The target is a DUF2442 domain-containing protein from Methylococcales.

Target sequence: MSSSKLGKHISEVEVTGITEYGIWILIRGREYFLSYDKFPWFRGQPSEIVCHVREETPGHLYWPKLDVDSSLEIIEHPERFPLVSA

Starting minibinder sequence: DSEEVKEEIIEILEEIADIVESGDVDADELYDGIQELLDAVSDNPDLRYLRNEIRELVVDIEKFIGTGGDPEAKEELKDNIEEIIDAVEEN

The two are predicted to dock like this:
Amino acid sequence: MSSSKLGKHISEVEVTGITEYGIWILIRGREYFLSYDKFPWFRGQPSEIVCHVREETPGHLYWPKLDVDSSLEIIEHPERFPLVSA
Amino acid sequence: DSEEVKEEIIEILEEIADIVESGDVDADELYDGIQELLDAVSDNPDLRYLRNEIRELVVDIEKFIGTGGDPEAKEELKDNIEEIIDAVEEN
């Protein structure tokens, strides 16, 4: 069951788990693991900040409290984007 | 067909086990295997019962990588892989 938020919009993205090694994110019914080795800006962050994610456009994710942009392409192929912020 | 996907999951799990047993473990290969499992389960509703086991597998893989191949972490990982294979074969 996806986590629903009370309100006017339905999110297709949800952080479903935070571990000492990385975070779990559900995007349109698919689950991804974002290791801190590949996505270091999530390491050590409070859960409320990490869980606060939006899909700004399809496949484009934004964490407003971290000011981090990412995308499904980056999440699916992190080896192609070794410098994650441009 | 769910039987083809079950065979795919077993093959991926066996590949992960082979990587774990190798003397030259590449974490990127393990992450690739993890994502292949998650994709297979996401694409097949009949197999979504495996999601919690796959999450536990990922934790065991991360522990194995982070400890530099600690024998206890390796054994826990191998046991977890076997449990998932057994569960898939029984369904």
């Amino acid at each position: 069951m996806s986590s629903s938020k009370l309100g006017k919009h339905i999110s297709e993205v949800e952080v479903t788990g935070i571990t000492e090694y990385g975070i779990w994110i559900l995007i349109r019914g698919r689950e991804y693991f974002l290791s801190y080795d590949k996505f270091p800006w999530f390491r050590g962050q409070p859960s409320e900040i990490v869980c606060h994610v939006r899909e700004e456009t399809p496949g484009h994710l934004y964490w407003p409290k971290l000011d981090v942009d990412s995308s499904l392409e980056i999440i699916e192929h992190p080896e192609r984007f070794p410098l994650v912020s441009a | 067909d769910s039987e083809e996907v079950k065979e795919e999951i077993i093959e991926i799990l066996e590949e992960i086990a082979d990587i774990v047993e190798s003397g030259d473990v590449d974490a990127d290969e393990l992450y690739d295997g993890i994502q292949e499992l998650l994709d297979a389960v996401s694409d097949n509703p009949d197999l979504r019962y495996l999601r919690n086991e796959i999450r536990e597998l990922v934790v065991d893989i991360e522990k194995f990588i982070g400890t530099g191949g600690d024998p206890e972490a390796k054994e826990e990982l191998k046991d977890n892989i076997e449990e998932i294979i057994d569960a898939v074969e029984e369904n």

Every structure described here, and every gain, loss or lack of effect, is a computational estimate rather than a measurement.

The first variant changed the binder's Tyr31 to Leu in helix 2 and Gly66 to His in helix 3, and was expected to be a stronger binder than the start. Tyr31 had only grazed the target's Ser35 and Asp37, and Leu31 made no lasting contact. Gly66 had no side chain to offer, whereas His66 lay against the target's Tyr21 and hydrogen-bonded to Asp37. Those new contacts suggest that histidine mattered, although neither change was tested alone. This variant became the running best.

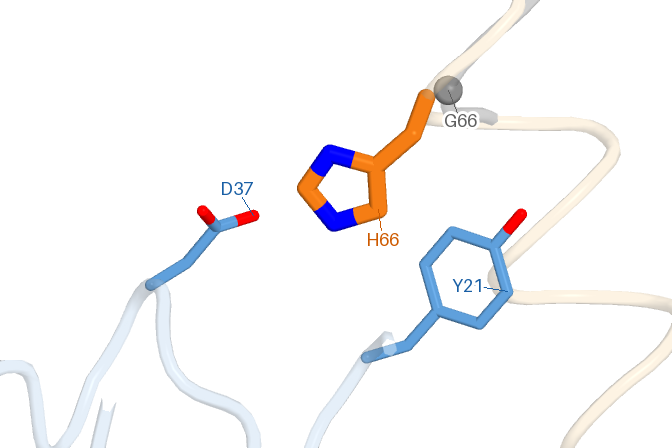
Gly66 to His beside the target's Tyr21 and Asp37, with the old side chain gray, the new one orange and target residues blue, as in all the close-ups. Throughout, dashed lines are the polar contacts of just the one model drawn; the text goes by what most predictions agree on, which may be fewer bonds.

Changing Lys63 to Val in helix 3 was computed to be neutral. Both side chains rested on the target's Tyr21, so this contact apparently needed neither lysine's length nor its charge. The running best kept Lys63.

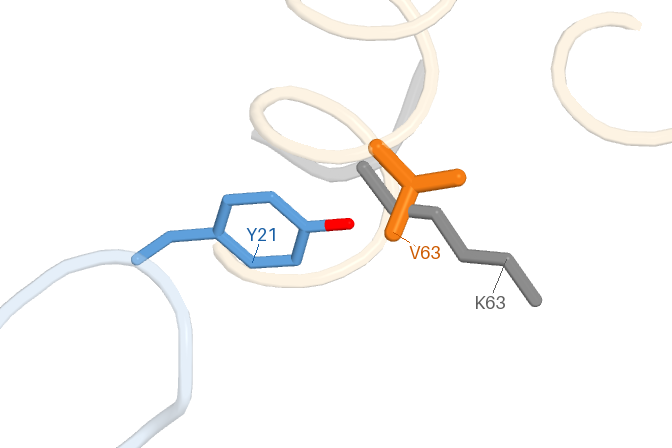
Lys63 to Val, with the target's Tyr21.

With Arg55 changed to Tyr in helix 3, the design was far less likely to bind, by the model. Arginine had hydrogen-bonded to the backbone of the target's Thr16, packed against Trp24 and Glu31, and formed a salt bridge with that glutamate. The variant could not be placed reliably on the target and was discarded. A bulky, uncharged phenol ring may have been unable to fit the site while also satisfying its polar groups.

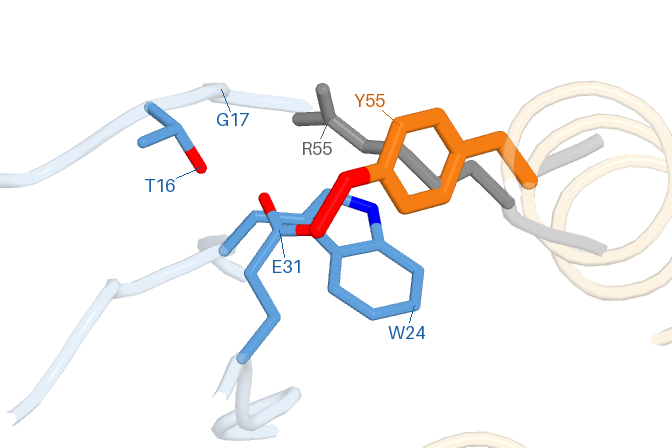
Arg55 to Tyr, with the target's Thr16, Gly17, Trp24 and Glu31.

Arg51 to Tyr and Lys63 to Ile, both in helix 3, were together expected to reduce affinity. Arg51 had been only loosely in touch with the target's Glu31, and Lys63 had leaned on Tyr21. The variant's position on the target was uncertain. Since the similar valine had been tolerated at 63, the loss of a positive charge near Glu31 was the likelier cause, though this was not isolated. Neither change was kept.

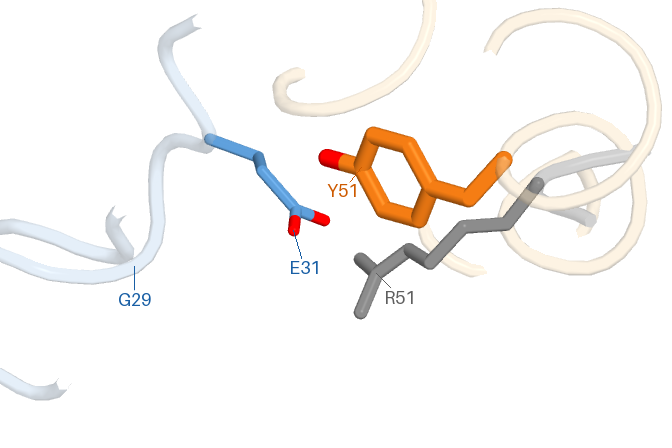
Arg51 to Tyr, with the target's Gly29 and Glu31.

Val59 to Asp, also in helix 3, was computed to be favorable. Valine had packed against the target's Thr19, while aspartate only brushed Thr19 and Tyr21, and the binder's Arg55 stopped packing against the target's Glu31. These contacts do not explain the gain. Asp59 was carried into the running best.

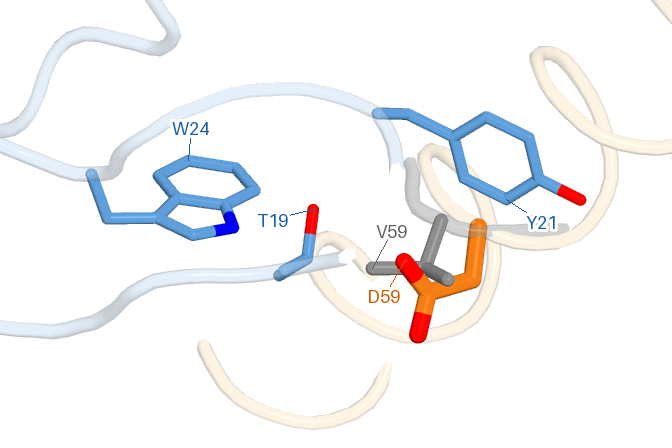
Val59 to Asp, with the target's Thr19, Tyr21 and Trp24.

The next variant combined Leu38 to Ser with Ser42 to Ile in helix 2, and was expected to be a much weaker binder. The binder's Leu38 had covered the target's Trp24, and Ser42 had sat against Arg30. No dependable binding arrangement emerged for the pair, which was dropped. It removed a hydrophobic contact and put a branched side chain where a small polar one had fitted, so this variant alone could not show which mattered.

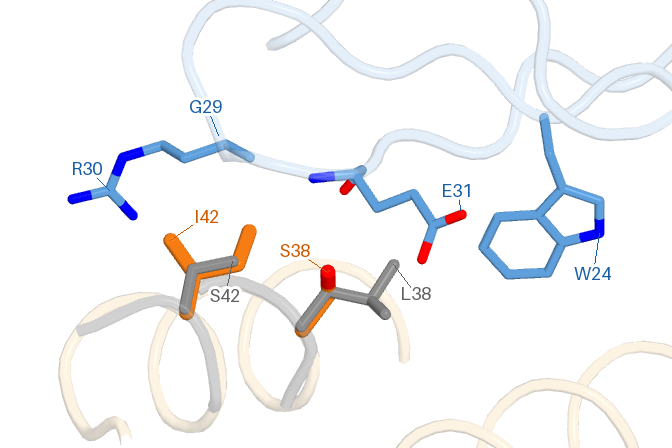
Ser42 to Ile and Leu38 to Ser, laid onto the earlier design's pose, with the target's Trp24, Gly29, Arg30 and Glu31.

Arg51 to Glu together with Glu62 to Val, in helix 3, was computed to be strongly unfavorable. Arg51 had hydrogen-bonded to the backbone of the target's Gly29, and Glu62 had packed against Tyr21 and Phe33. The model found no convincing placement for this variant. A negative charge at 51 could have repelled the target's Glu31, and valine may have been too short to span the two aromatic rings. The running best stayed as it was.

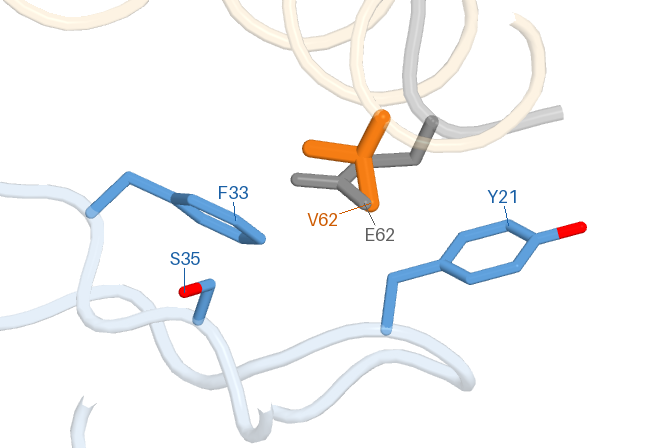
Glu62 to Val, with the target's Tyr21, Phe33 and Ser35.

A single change of Glu62 to Met was expected to enhance affinity. Glutamate had reached the target's Tyr21 and Phe33, but at the price of holding a negative charge near Asp37. Methionine kept both aromatic contacts with a similarly long, flexible but uncharged side chain, which probably relieved the repulsion and suited the rings better. The binder's Leu38 also gained a contact with the target's Glu31. Met62 joined the running best.

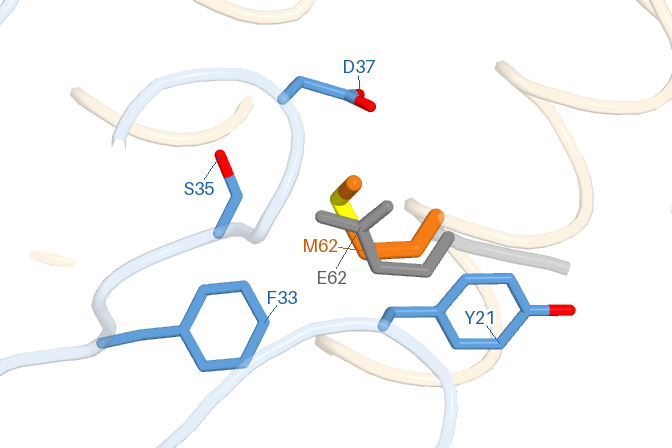
Glu62 to Met, with the target's Tyr21, Phe33, Ser35 and Asp37.

Pairing Leu38 to Ser with Asp39 to Ile in helix 2 made the design more likely to bind, by the model. Leu38 had packed against the target's Trp24 and Glu31, whereas Ser38 hydrogen-bonded to the Glu31 backbone. Ile39 traded aspartate's salt bridge with the target's Arg30 for packing against Arg30 and Tyr32. The binder's Ser42 moved its hydrogen bond from the backbone of Gly29 to that of Glu31, and Gln35 lost its own bond there.

The exposed backbone of this target strand apparently suited small hydroxyl side chains. Because Ser38 was accommodated here, Ile42 became the likelier culprit in the earlier pairing. Ser38 and Ile39 both entered the running best.

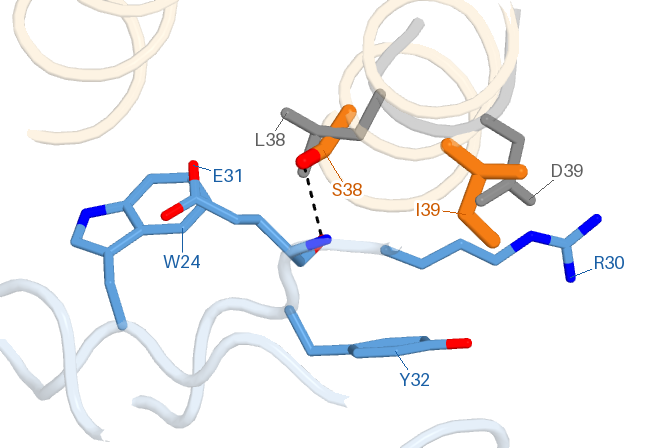
Leu38 to Ser and Asp39 to Ile, with the target's Trp24, Arg30, Glu31 and Tyr32.

Val5 to Ala in helix 1, combined with Leu31 to Ser in helix 2, left predicted affinity about the same. Position 5 had no stable contact with the target in either form. Leu31 had by now settled against the target's Phe33 and Lys38, and serine gave up those contacts. A new hydrogen bond from the binder's Gln35 to the Phe33 backbone may have compensated. The changes were not adopted.

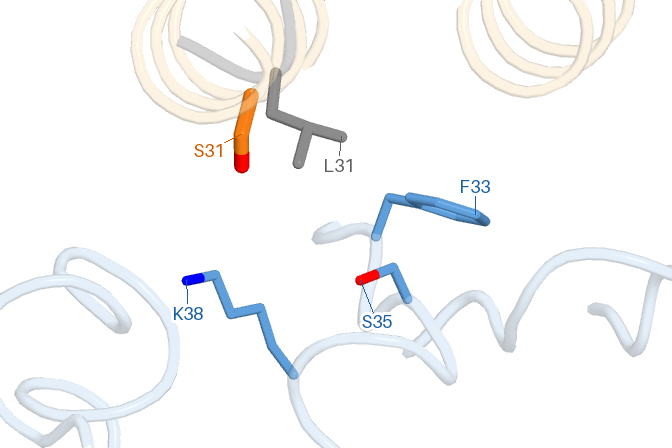
Leu31 to Ser, with the target's Phe33, Ser35 and Lys38.

Changing Met62 to Thr in helix 3 gave a design expected to be a far weaker binder. Threonine still touched the target's Tyr21 but no longer reached Phe33, and the binder's Ile39 lost its packing against Arg30. Glutamate and methionine had each bridged both rings, so reach seemed to be important at this position. Met62 was retained.

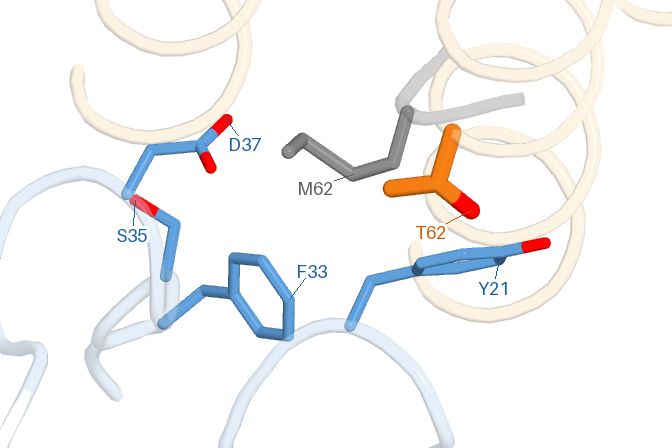
Met62 to Thr, with the target's Tyr21, Phe33, Ser35 and Asp37.

Arg48 to Lys, in helix 3, was computed to make little difference. Arginine had only skimmed the target's Gly29, and lysine made no persistent contact. The change preserved the charge at the fringe of the interface, where there was probably little to lose. The running best kept Arg48.

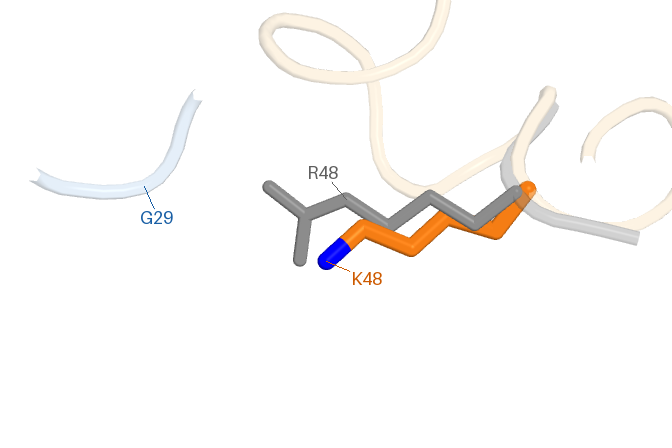
Arg48 to Lys, with the target's Gly29.

After Gln35 was changed to Val in helix 2, the design was about as likely to bind as the running best, by the model. Glutamine had rested on the target's Glu76, and valine touched both Glu76 and Pro78. Meanwhile the binder's Leu31 lost its contact with Phe33, and Ser38 lost its backbone hydrogen bond. The gains and losses may have cancelled, and Gln35 stayed.

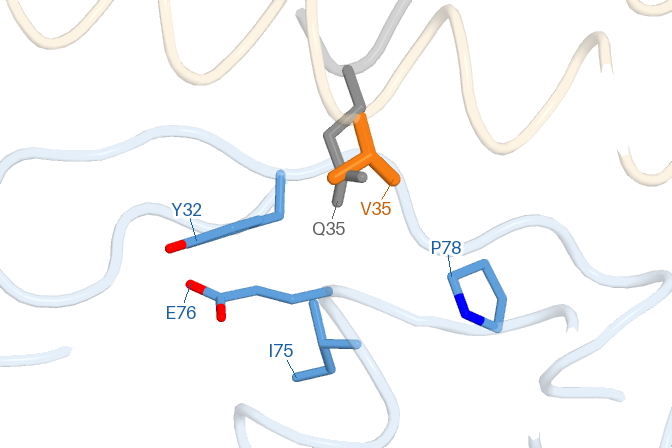
Gln35 to Val, with the target's Tyr32, Ile75, Glu76 and Pro78.

Leu31 to Phe and Ile39 to Ala, both in helix 2, were expected to leave affinity essentially unchanged. Phenylalanine packed against the target's Pro78 in place of leucine's partners, Phe33 and Lys38. Alanine kept isoleucine's contact with Arg30 but not with Tyr32, and the binder's Gln35 gained a hydrogen bond to the Phe33 backbone. This face of helix 2 seemed able to exchange one set of contacts for another. The pair was not carried forward.

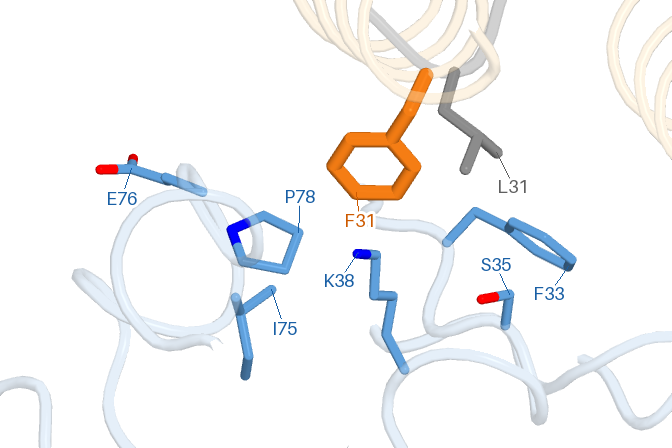
Leu31 to Phe, with the target's Phe33, Ser35, Lys38, Ile75, Glu76 and Pro78.

The combination of Ile34 to Leu in helix 2 and Val58 to Ala in helix 3 was computed to be favorable. Ile34 had scarcely reached the target's Phe33, whereas Leu34 packed against it. Val58 had touched both Trp24 and Phe33, and Ala58 kept only Trp24. The binder's Met62 also gained a contact with the target's Ser35. The changes may have been complementary, with the smaller residue leaving room for leucine on Phe33. This variant became the running best.

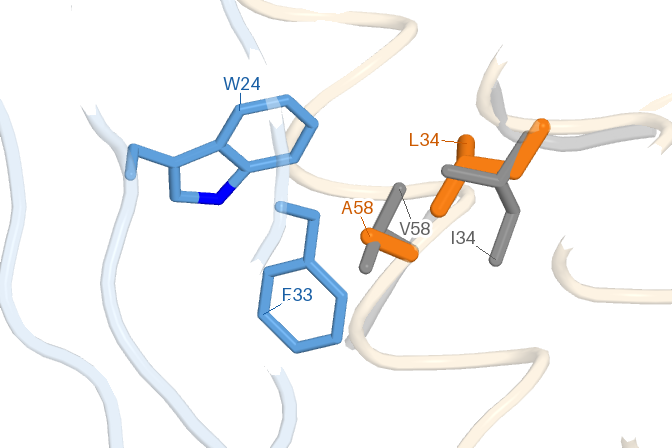
Val58 to Ala and Ile34 to Leu, with the target's Trp24 and Phe33.

Changing Arg51 to Lys and returning Ala58 to Val, both in helix 3, produced a design expected to be a weaker binder. Lysine preserved the salt bridge that Arg51 now made with the target's Glu31, and packed against that residue too. Val58 regained Phe33 alongside Trp24, but the binder's Leu34 lost its hold on Phe33. That fitted the idea that positions 34 and 58 compete for space, although a cost from lysine could not be excluded. Both changes were set aside.

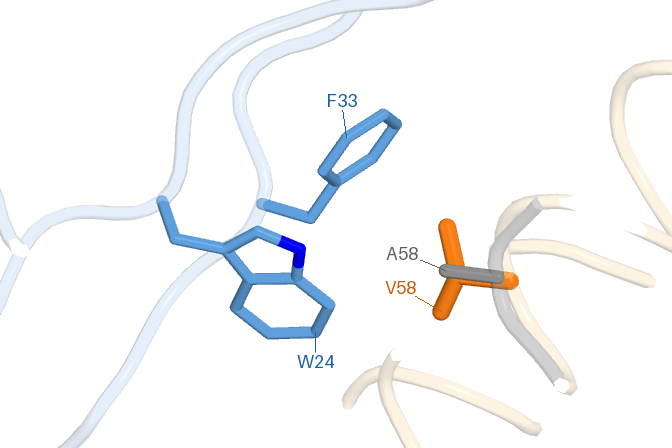
Ala58 to Val, with the target's Trp24 and Phe33.

Arg55 to His in helix 3, with Ile81 to Val in helix 4, was computed to be neutral. Histidine stayed against the target's Trp24 and replaced arginine's salt bridge to Glu31 with a hydrogen bond, though the bond to Thr16 was lost. The binder's Ala58 picked up Phe33, and position 81 remained out of steady contact. A full positive charge at 55 thus seemed dispensable, and histidine's smaller ring perhaps fitted where tyrosine's had not. The running best was unchanged.

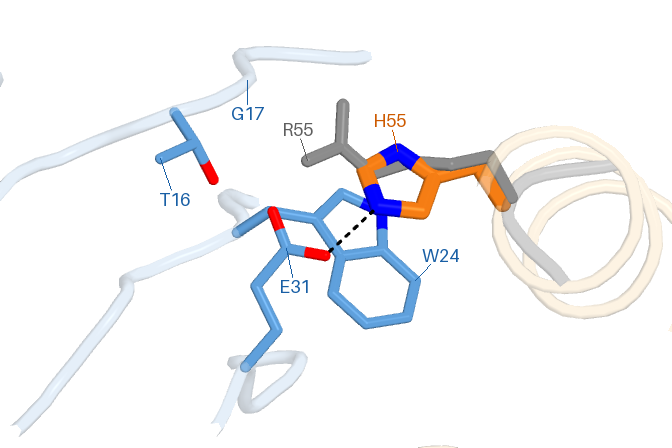
Arg55 to His, with the target's Thr16, Gly17, Trp24 and Glu31.

Met62 to Tyr plus Lys63 to Val, in helix 3, was expected to reduce affinity sharply. Methionine had touched the target's Tyr21, Phe33 and Ser35, while tyrosine lay against Tyr21 and Asp37. Val63 packed against Tyr21, which lysine had only grazed, but the binder's His66 lost that ring and Gln35 lost Glu76. Val63 had been neutral in an earlier design, so the rigid tyrosine, which missed Phe33 as threonine had, was the more probable cause. The variant was rejected.

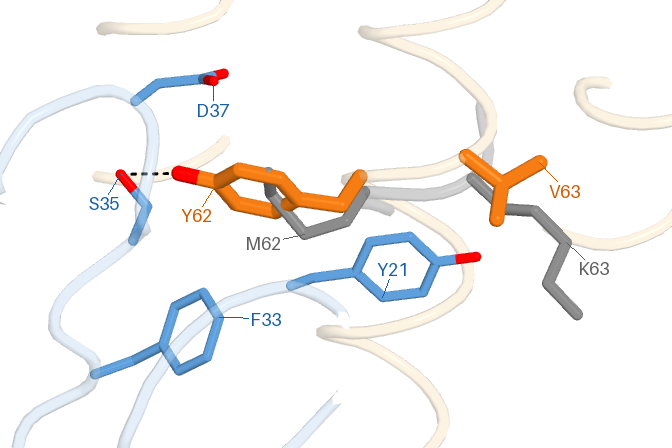
Met62 to Tyr and Lys63 to Val, with the target's Tyr21, Phe33, Ser35 and Asp37.

With Ala58 changed to Asp in helix 3, binding was much less likely, by the model. Alanine had sat against the target's Trp24, and the variant had no well-defined position on the target. Burying a carboxylate beside Trp24 and Phe33 would probably strip it of water without supplying a charged partner. Ala58 was kept.

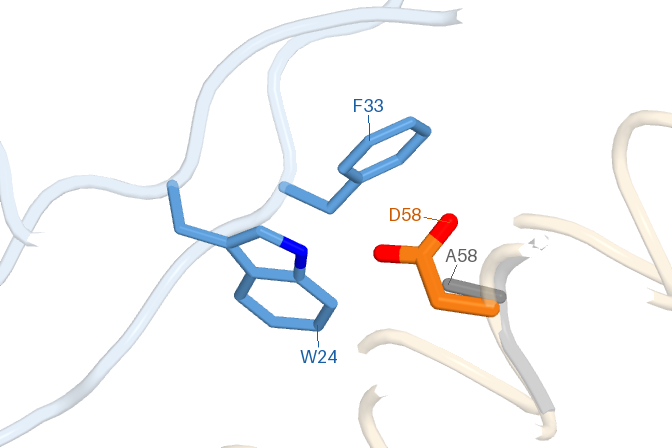
Ala58 to Asp, laid onto the earlier design's pose, with the target's Trp24 and Phe33.

The best design overall was therefore the variant that introduced Leu34 and Ala58, which also carried Leu31, Ser38, Ile39, Asp59, Met62 and His66. It was expected to be a much stronger binder than the start, and its interface was predicted with confidence.

Final sequence: DSEEVKEEIIEILEEIADIVESGDVDADELLDGLQELSIAVSDNPDLRYLRNEIRELADDIMKFIHTGGDPEAKEELKDNIEEIIDAVEEN

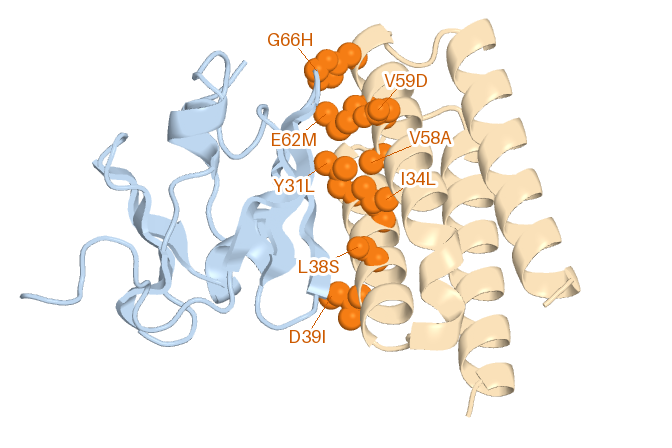
The whole final complex, with the target pale blue, the binder pale orange and the side chains that differ from the start shown as orange spheres.

Taken together, the predictions favored a binder whose helices 2 and 3 covered the target's aromatic Tyr21, Trp24 and Phe33 with well-sized nonpolar side chains. Binder position 62 did best with a long, flexible, uncharged residue spanning Tyr21 and Phe33. Position 58 suited a small nonpolar residue against Trp24, paired with leucine at 34 on Phe33.

Polar contacts surrounded this patch. The favored design had His66 bonded to the target's Asp37, Arg51 and Arg55 paired with the Glu31 side chain, and Ser38 and Ser42 bonded to its backbone. The binder's Asp28 and Asp43 formed salt bridges with the target's Lys38 and Arg30, although neither was varied. Aspartate was preferred to valine at 59 for unclear reasons, while binder positions 31, 35, 39, 48 and 63 each tolerated some substitution.

The predictions argued most clearly against aspartate at 58, tyrosine at 55 and threonine at 62. With less certainty, because the changes came in pairs, they also disfavored valine or tyrosine at 62, isoleucine at 42 and replacing the arginine at 51.